# Fitting an antibody to ribosomal protein S5

The binder covers a strand, its adjoining loop and part of a helix on ribosomal protein S5 from Vandammella animalimorsus, a surface mixing hydrophobic patches, charges and exposed backbone. All structures and binding outcomes here are computed predictions, not measurements.

Target: MGVTTIVQCKGRSYVTNSVGGQRARSTISACMAAARLGKKLLHKDFAGVQRIFDLDLPEHATRWEILSKGGAT

Starting antibody Fv, heavy then light variable domain: VH: EVQLVESGGGLVKPGGSLKLSCAASGFTFSSYPMSWVRQTPEKRLEWVATIYHKGSKTYYPDSVKGRFTISRDNAKNSLYLQMSSLRSEDTAMYYCARLVLRDGRDLDMDYWGQGTSVTVSS VL: EIVLTQSPALMAASPGEKVTITCSVSLSWALMFFFWYQQKSETSPKPWIYGVSNLDSGVPVRFSGSGSGTSYSLTISSMEAEDAATYYCQQNLEEPITFGGGTKLEIK

Co-folded model of the target and the binder:
């Protein structure tokens, strides 16, 4: 399991928790907020995000895995 | 054996209301999230609503939000969809579906009922 | 809203032929849990493949699922008459949950 983040809807925007001293937000979607955090953490190594369903989260909260390109080169 | 049986469909005029039911058997109903999914006359599948197993969290697409209400009665093993302000574009076969968490992270619609037909026509 | 573009909308295959049905999305940086459903005439959809590549219970091993990123596929290694059906893809990255438009597969 790679790095994960939780995104919550706060007012009109989606905001991640802090990971590695970084935080991100989006007015578009939770997916975009997680992706922006992923780019801050991984830069060129950022490969994408994938949702993880967590049935115990508060309403309007989502959990995301931040994916790296990984090292086989 | 898991069974999901929908009922309550029919013909209704635009602006009208209808309440659908889904009777569940063969599994511990109170342990599973449930959804409604509809299939239009053009055969397109559209998600309509989801309710988590404790009934406290509900989710809807914008197309039905404020008009449709999903609910459940775990003591009666029953799922419901209250529809109001019905429009012609709500005409569809309505299915209830059980959701299962796969591998601790992936939410799958692993059983579907046979459906109940709703026609909204003036 | 995530749009799934399913192709082809209609195809036919002879017995024994390899069949590939594709489903694409424009979000190149988002990986999805991806699902496929089989629907035969006058019945409800049946779960067929979950988590991109896992066959649901009772699905013949001639079926497989694959893909990542923007492109996902359902493949039948050798077409059989009973495989004639409509196949739908589904994404579960974010609400609203969305489906592809369907691929109707007919036997020649």
């Amino acid at each position: 399991m790679g790095v994960t983040t939780i995104v919550q809807c706060k007012g009109r925007s989606y905001v991640t928790n802090s990971v590695g001293g970084q935080r991100a937000r989006s007015t578009i979607s939770a997916c975009m907020a997680a992706a922006r955090l992923g780019k801050k953490l991984l830069h060129k190594d950022f490969a994408g995000v994938q949702r993880i369903f967590d049935l115990d989260l508060p309403e309007h909260a989502t959990r995301w895995e931040i994916l790296s390109k990984g090292g086989a080169t | 054996e898991v069974q999901l049986v929908e009922s309550g469909g029919g013909l209704v005029k635009p602006g009208g209301s209808l309440k659908l039911s889904c009777a569940a058997s063969g599994f511990t109903f109170s342990s599973y999230p449930m959804s409604w999914v509809r299939q239009t006359p053009e055969k397109r599948l559209e998600w309509v609503a989801t309710i988590y197993h404790k009934g406290s969290k509900t989710y809807y697409p914008d197309s039905v939000k404020g008009r449709f209400t999903i609910s459940r009665d775990n003591a009666k093993n029953s799922l419901y969809l209250q529809m109001s302000s019905l429009r012609s574009e709500d005409t569809a076969m309505y299915y209830c579906a059980r959701l299962v968490l796969r591998d601790g992270r992936d939410l799958d619609m692993d059983y579907w009922g046979q459906g109940t037909s709703v026609t909204v026509s003036s | 809203e995530i749009v799934l573009t399913q192709s082809p909308a209609l195809m036919a295959a002879s017995p024994g032929e390899k069949v590939t049905i594709t489903c694409s999305v424009s979000l190149s940086w988002a990986l999805m849990f991806f699902f496929w459903y089989q629907q035969k005439s006058e019945t409800s959809p049946k779960p067929w493949i979950y988590g991109v590549s896992n066959l649901d219970s009772g699905v013949p091993v001639r079926f497989s699922g694959s893909g990542s990123g923007t492109s996902y596929s359902l493949t039948i290694s050798s077409m059989e008459a009973e495989d004639a059906a409509t196949y739908y893809c589904q994404q579960n990255l974010e609400e609203p949950i969305t489906f592809g438009g369907g691929t109707k597969l007919e036997i020649k």

Numbering is sequential along each chain. Binder residues are labelled heavy-chain or light-chain; all others belong to the target. Each candidate is built on, and compared with, the running best.

## Candidate 1

Problem: Heavy-chain Arg105 touches Ile52, bonds backbone to backbone with Phe53 and salt-bridges Glu65; light-chain Phe33 rests on Gln50. What do heavy-chain R105K and light-chain F33N do?

Solution: Predicted affinity increases, and both carry forward. The lysine loses only the salt bridge, while the asparagine hydrogen-bonds to Arg51's backbone. A small amide may suit this exposed strand, though neither substitution is isolated.

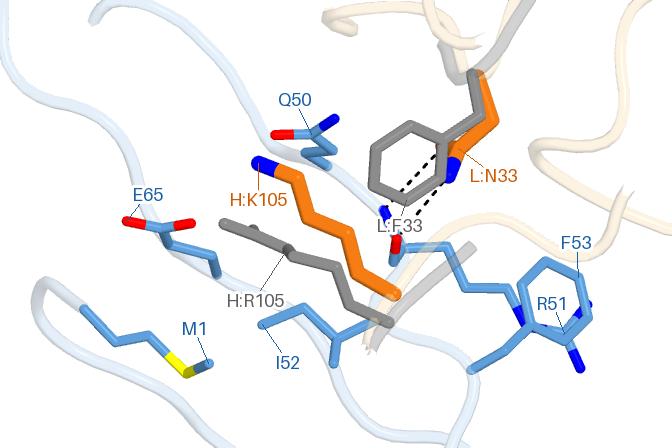
Heavy-chain R105K and light-chain F33N near Gln50, Arg51, Phe53 and Glu65, with old side chains gray, new ones orange and target residues blue. These views use one predicted model apiece and draw its polar contacts as dashes; some don't hold up in repeat predictions, and the text doesn't count them.

## Candidate 2

Problem: Light-chain Asn33 bonds to Arg51's backbone. How does N33K fare?

Solution: Predicted affinity decreases. Lysine merely grazes Gln50, and the lost hydrogen bond probably outweighs a new contact between heavy-chain Tyr59 and His60.

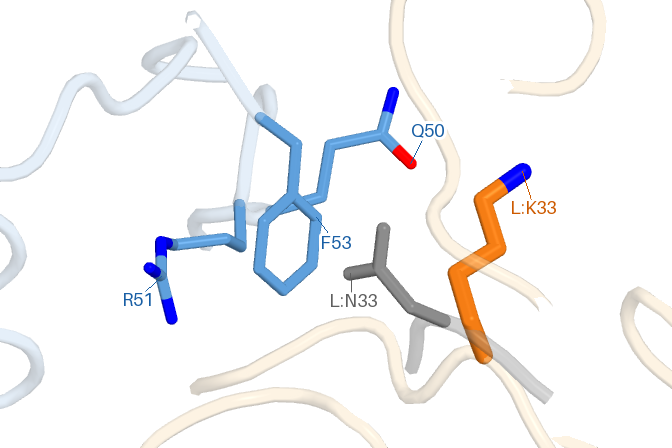
Light-chain N33K beside Gln50, Arg51 and Phe53.

## Candidate 3

Problem: Heavy-chain Asp106 brushes Phe53, and light-chain Ala30 brushes Cys31 and Val49. What follows from heavy-chain D106L with light-chain A30S?

Solution: The pair increases predicted affinity and is kept. Neither new residue makes steady contact, so any benefit may be indirect: light-chain Leu93 gains Arg51, and light-chain Trp29 changes how it bonds to Val49's backbone.

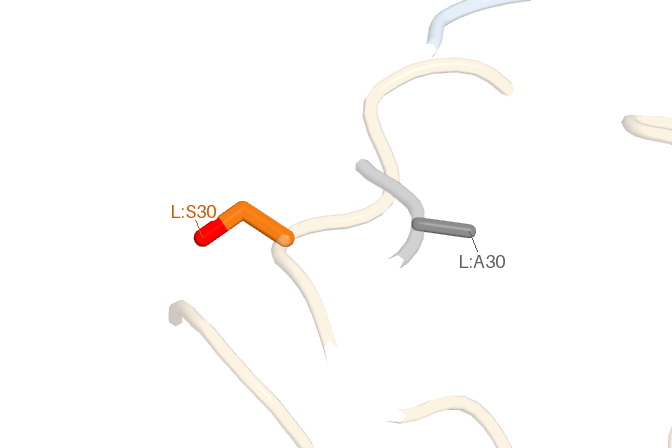
Light-chain A30S, with the old binder overlaid on the new pose and no target residue near enough to draw.

## Candidate 4

Problem: Light-chain Trp29 lies against Cys31, Ala35, Gly48 and Val49, also bonding to Val49's backbone. What happens with W29V?

Solution: Predicted affinity decreases. Valine reaches only Ala35 and Phe46, and seems too small to span helix and strand as the indole ring does.

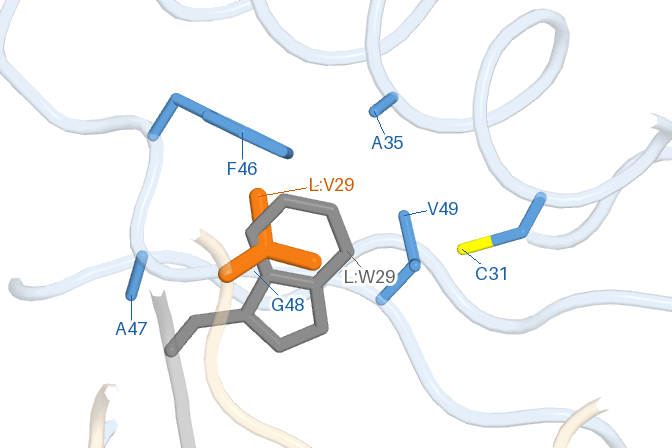
Light-chain W29V among Cys31, Ala35, Phe46 and Val49.

## Candidate 5

Problem: Heavy-chain Gly104 skims Ile52 and Phe53, and heavy-chain Leu107 leans on Phe53. What is the effect of G104W plus L107W?

Solution: Predicted affinity decreases sharply, and the complex cannot be modelled reliably. Either bulky ring might crowd the Phe53 region.

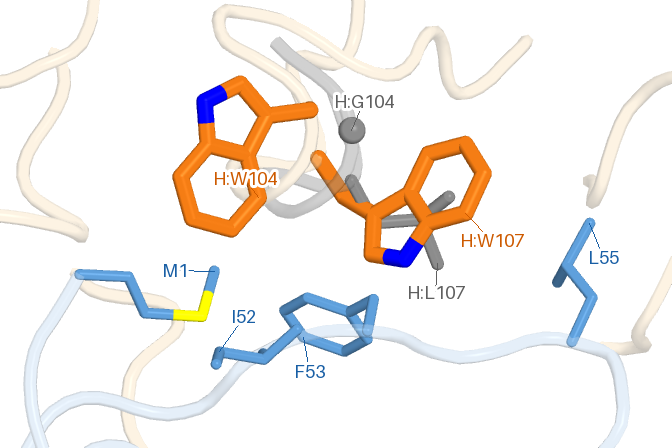
Heavy-chain G104W and L107W near Ile52, Phe53 and Leu55.

## Candidate 6

Problem: Heavy-chain Leu107 contacts Phe53; light-chain Leu93 meets Cys31, Gln50, Arg51 and Trp64. How do heavy-chain L107D and light-chain L93M perform?

Solution: There is a large decrease in predicted affinity, with no dependable binding geometry. Burying a carboxylate against Phe53 is plausibly costly, but the methionine could contribute.

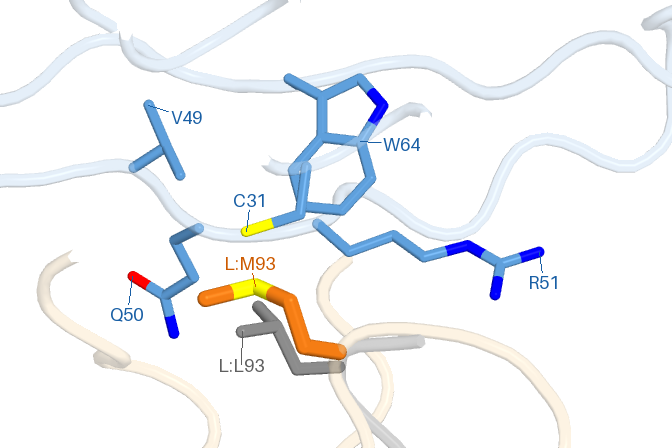
Light-chain L93M near Cys31, Arg51 and Trp64.

## Candidate 7

Problem: Heavy-chain Lys57 bonds to the backbones of Leu55 and Leu57 and touches Glu59. Light-chain Leu31 lacks steady contact, and light-chain Leu93 sits as before. What comes of heavy-chain K57R with light-chain L31F and L93I?

Solution: Predicted affinity increases, and all three stay. Arginine keeps the Leu57 bond and lies along Pro58 and Glu59, phenylalanine grazes Val49 and Leu67, and isoleucine nestles against Cys31, Val49 and Trp64. Light-chain Trp29 adds Met32 and Phe46 but loses its hydrogen bond, and heavy-chain Lys105 salt-bridges Glu65. Better hydrophobic packing may help, though the credit cannot be divided.

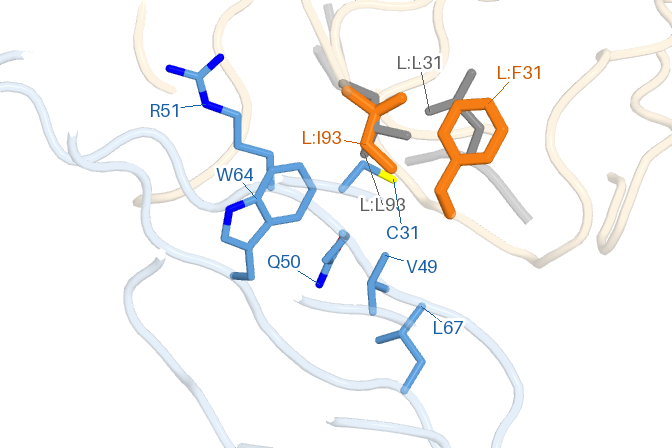
Light-chain L93I and L31F near Cys31, Val49, Trp64 and Leu67.

## Candidate 8

Problem: Heavy-chain Arg57 grips Leu57 through Glu59, and light-chain Ile93 touches Cys31, Val49 and Trp64. What do heavy-chain R57A and light-chain I93W do?

Solution: Predicted affinity decreases steeply. Alanine retains only Glu59. Tryptophan trades Val49 for packing and a backbone bond with Arg51, while light-chain Ser30 loses the backbone bonds to Ala47 and Val49 that it makes in the running best. Both ends of the interface appear to loosen.

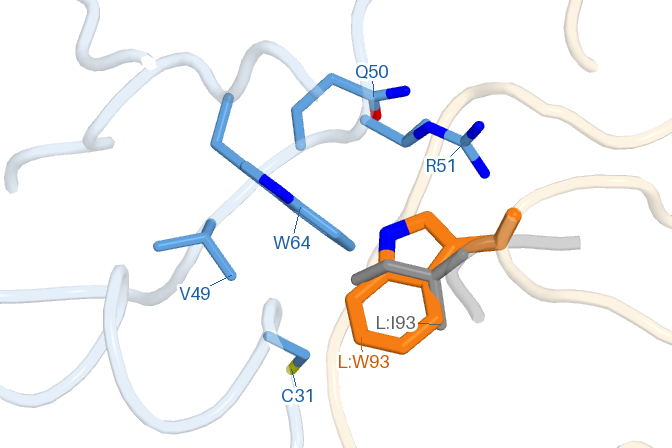
Light-chain I93W near Cys31, Val49, Arg51 and Trp64.

## Candidate 9

Problem: Heavy-chain Tyr52 covers Leu55, and heavy-chain Arg57 holds Leu57 through Glu59. How does Y52T with R57N compare?

Solution: Predicted affinity decreases. Threonine makes no lasting contact and asparagine touches only Glu59; both are probably too short.

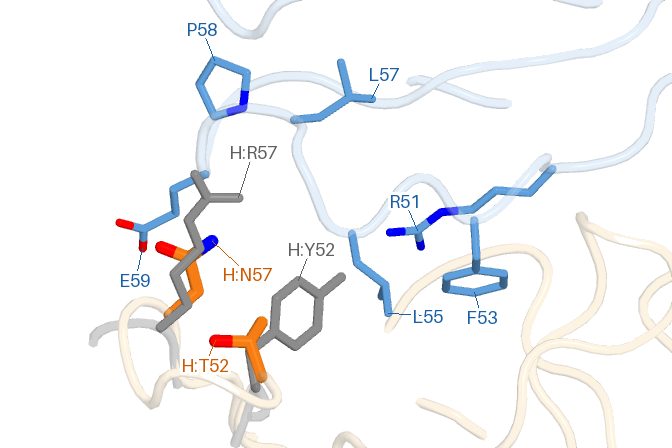
Heavy-chain Y52T and R57N near Leu55, Leu57, Pro58 and Glu59.

## Candidate 10

Problem: Light-chain Met32 rests on Gln50. What happens with M32R?

Solution: Predicted affinity increases, making this the running best. Arginine also rests on Gln50, so contacts do not explain the gain. A long side chain with a polar tip may suit this site.

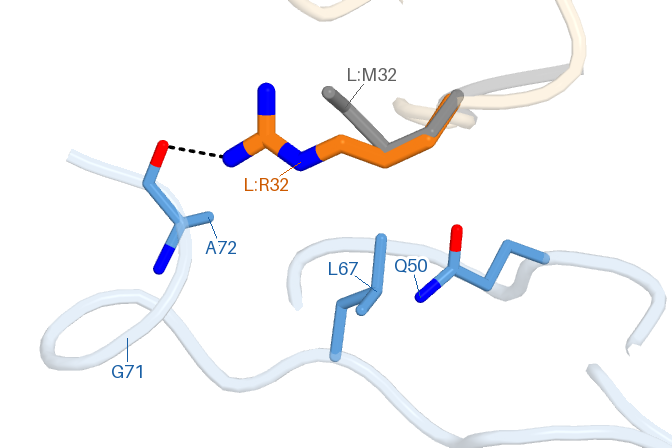
Light-chain M32R near Gln50, Leu67, Gly71 and Ala72.

## Candidate 11

Problem: Light-chain Asn92 sits against Phe53. How does N92R fare?

Solution: This substitution decreases predicted affinity. Arginine hardly reaches the ring, suggesting a poorer fit, even though light-chain Glu95 gains a salt bridge with Arg51.

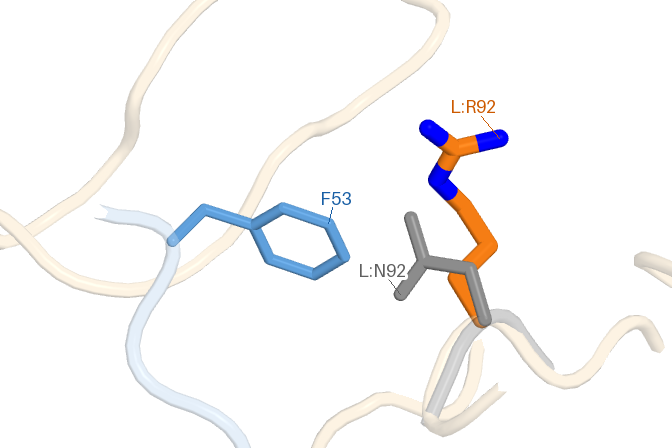
Light-chain N92R beside Phe53.

## Candidate 12

Problem: Heavy-chain Arg57 holds Leu57 through Glu59, heavy-chain Lys105 engages Ile52, Phe53 and Glu65, and light-chain Ser30 pairs with the Ala47 and Val49 backbones. What follows from restoring three starting residues through heavy-chain R57K and K105R and light-chain S30A?

Solution: Predicted affinity decreases. The arginine adds a Gln50 hydrogen bond, and the lysine swaps Pro58 packing for a Leu55 backbone bond. Alanine loses the strand pairing, however, and light-chain Trp29 and Ile93 leave Val49. These losses may outweigh the new polar contacts.

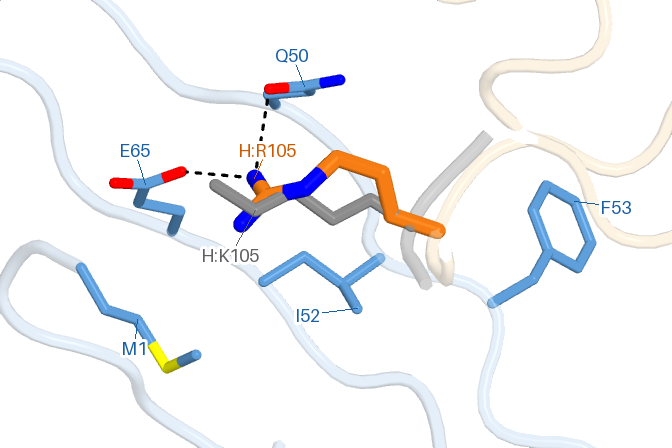
Heavy-chain K105R near Gln50, Ile52, Phe53 and Glu65.

## Candidate 13

Problem: Light-chain Arg32 lies on Gln50. What does R32I do?

Solution: A decrease in predicted affinity follows. Isoleucine still touches Gln50, leaving the cause unclear; perhaps a branched hydrocarbon suits this polar neighbor less.

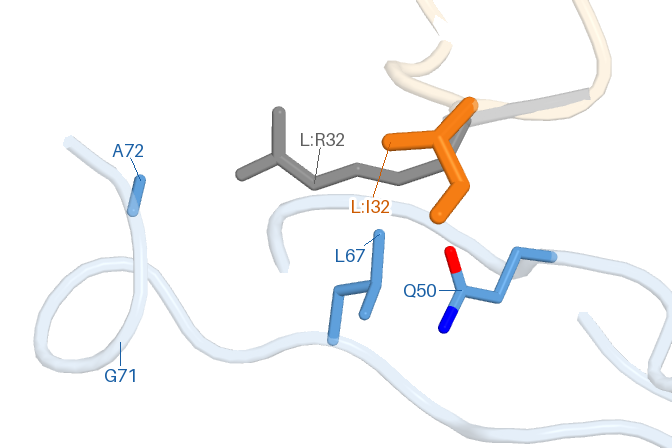
Light-chain R32I near Gln50 and Leu67.

## Candidate 14

Problem: Heavy-chain Arg57 contacts Leu57 through Glu59, and light-chain Asn33 packs against Arg51 and bonds to its backbone. How do heavy-chain R57E and light-chain N33Y perform?

Solution: Predicted affinity decreases greatly, and the binder's placement becomes uncertain. Glutamate could repel Glu59, and tyrosine may be too bulky to keep the asparagine's bond.

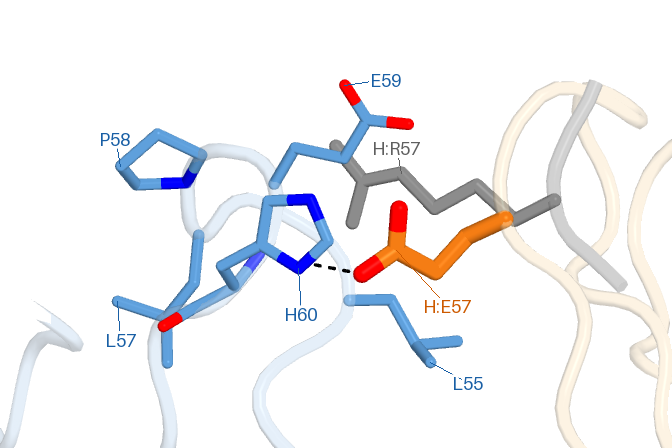
Heavy-chain R57E near Leu57, Pro58 and Glu59.

## Candidate 15

Problem: Light-chain Arg32 packs against Gln50. What is the effect of R32L?

Solution: Predicted affinity decreases by a wide margin. Leucine keeps Gln50, but light-chain Ser30 loses both backbone bonds and light-chain Leu27 leaves Cys31. This position may help shape its loop.

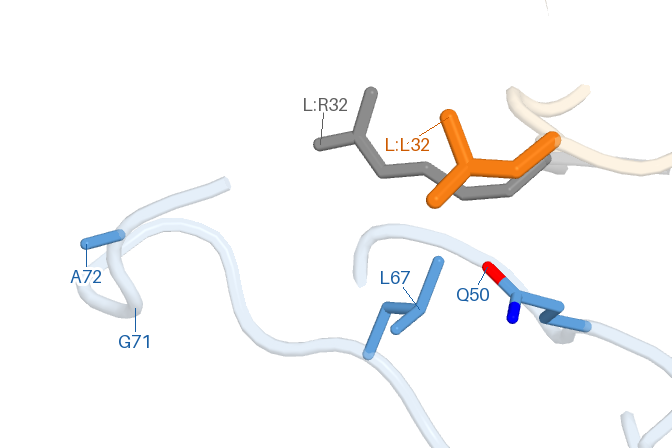
Light-chain R32L near Gln50 and Leu67.

## Candidate 16

Problem: Heavy-chain Pro33 touches Leu55, and light-chain Ser30 pairs with Ala47 and Val49. What comes of heavy-chain P33H with light-chain S30L?

Solution: Together they decrease predicted affinity. The leucine preserves the pairing and adds Leu67, but light-chain Leu27 loses Cys31. The histidine touches Leu55 while heavy-chain Tyr52 and His53 lose it, perhaps through crowding.

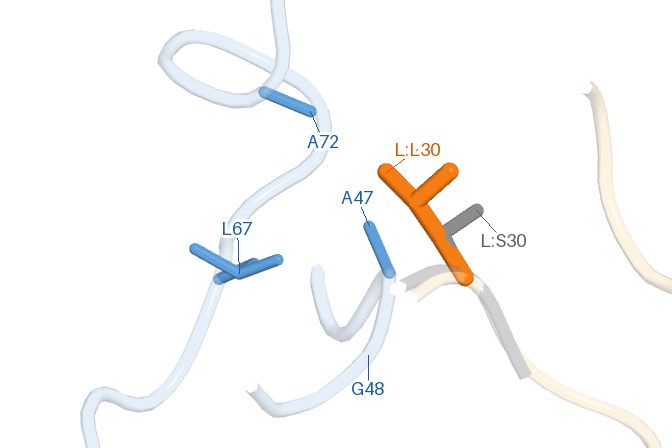
Light-chain S30L near Ala47, Gly48 and Leu67.

## What the target wants

Candidate 10 is the overall best, with a large increase in predicted affinity over the start. It carries heavy-chain K57R, R105K and D106L, and light-chain A30S, L31F, M32R, F33N and L93I.

Final sequence: VH: EVQLVESGGGLVKPGGSLKLSCAASGFTFSSYPMSWVRQTPEKRLEWVATIYHKGSRTYYPDSVKGRFTISRDNAKNSLYLQMSSLRSEDTAMYYCARLVLRDGKLLDMDYWGQGTSVTVSS VL: EIVLTQSPALMAASPGEKVTITCSVSLSWSFRNFFWYQQKSETSPKPWIYGVSNLDSGVPVRFSGSGSGTSYSLTISSMEAEDAATYYCQQNIEEPITFGGGTKLEIK

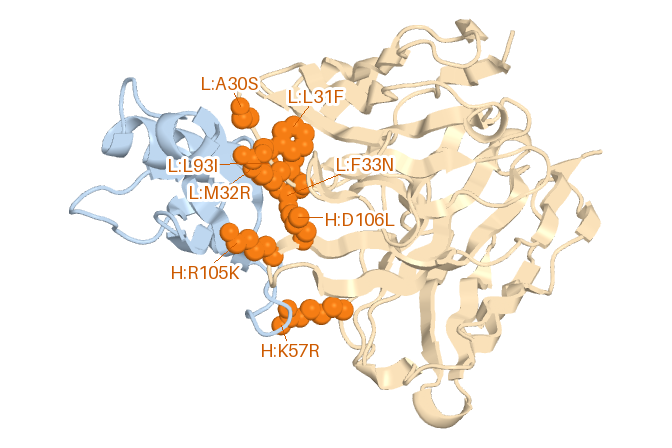
The final complex, with the target pale blue, the binder pale orange and side chains differing from the start as orange spheres.

The predictions favor hydrophobic cover around Cys31 and Val49, from a broad ring at light-chain 29 and a medium aliphatic residue at light-chain 93. Along the strand, they favor backbone pairing through light-chain Ser30, a small amide at light-chain 33 for Arg51, and arginine at light-chain 32 over Gln50.

Phe53 is best served in these models by heavy-chain Leu101 and Leu107 and light-chain Asn92, with heavy-chain Lys105 bonding to its backbone and reaching Glu65. Heavy-chain Pro33, Tyr52 and His53 surround Leu55, and a long, positive side chain at heavy-chain 57 suits the Glu59 loop.

The predictions disfavor shrinking light-chain Trp29, branched hydrocarbons at light-chain 32, and long cations at light-chain 33 or 92. Judging from combined substitutions only, also avoid bulk or negative charge beside Phe53, tryptophan at light-chain 93, and short or acidic residues at heavy-chain 57.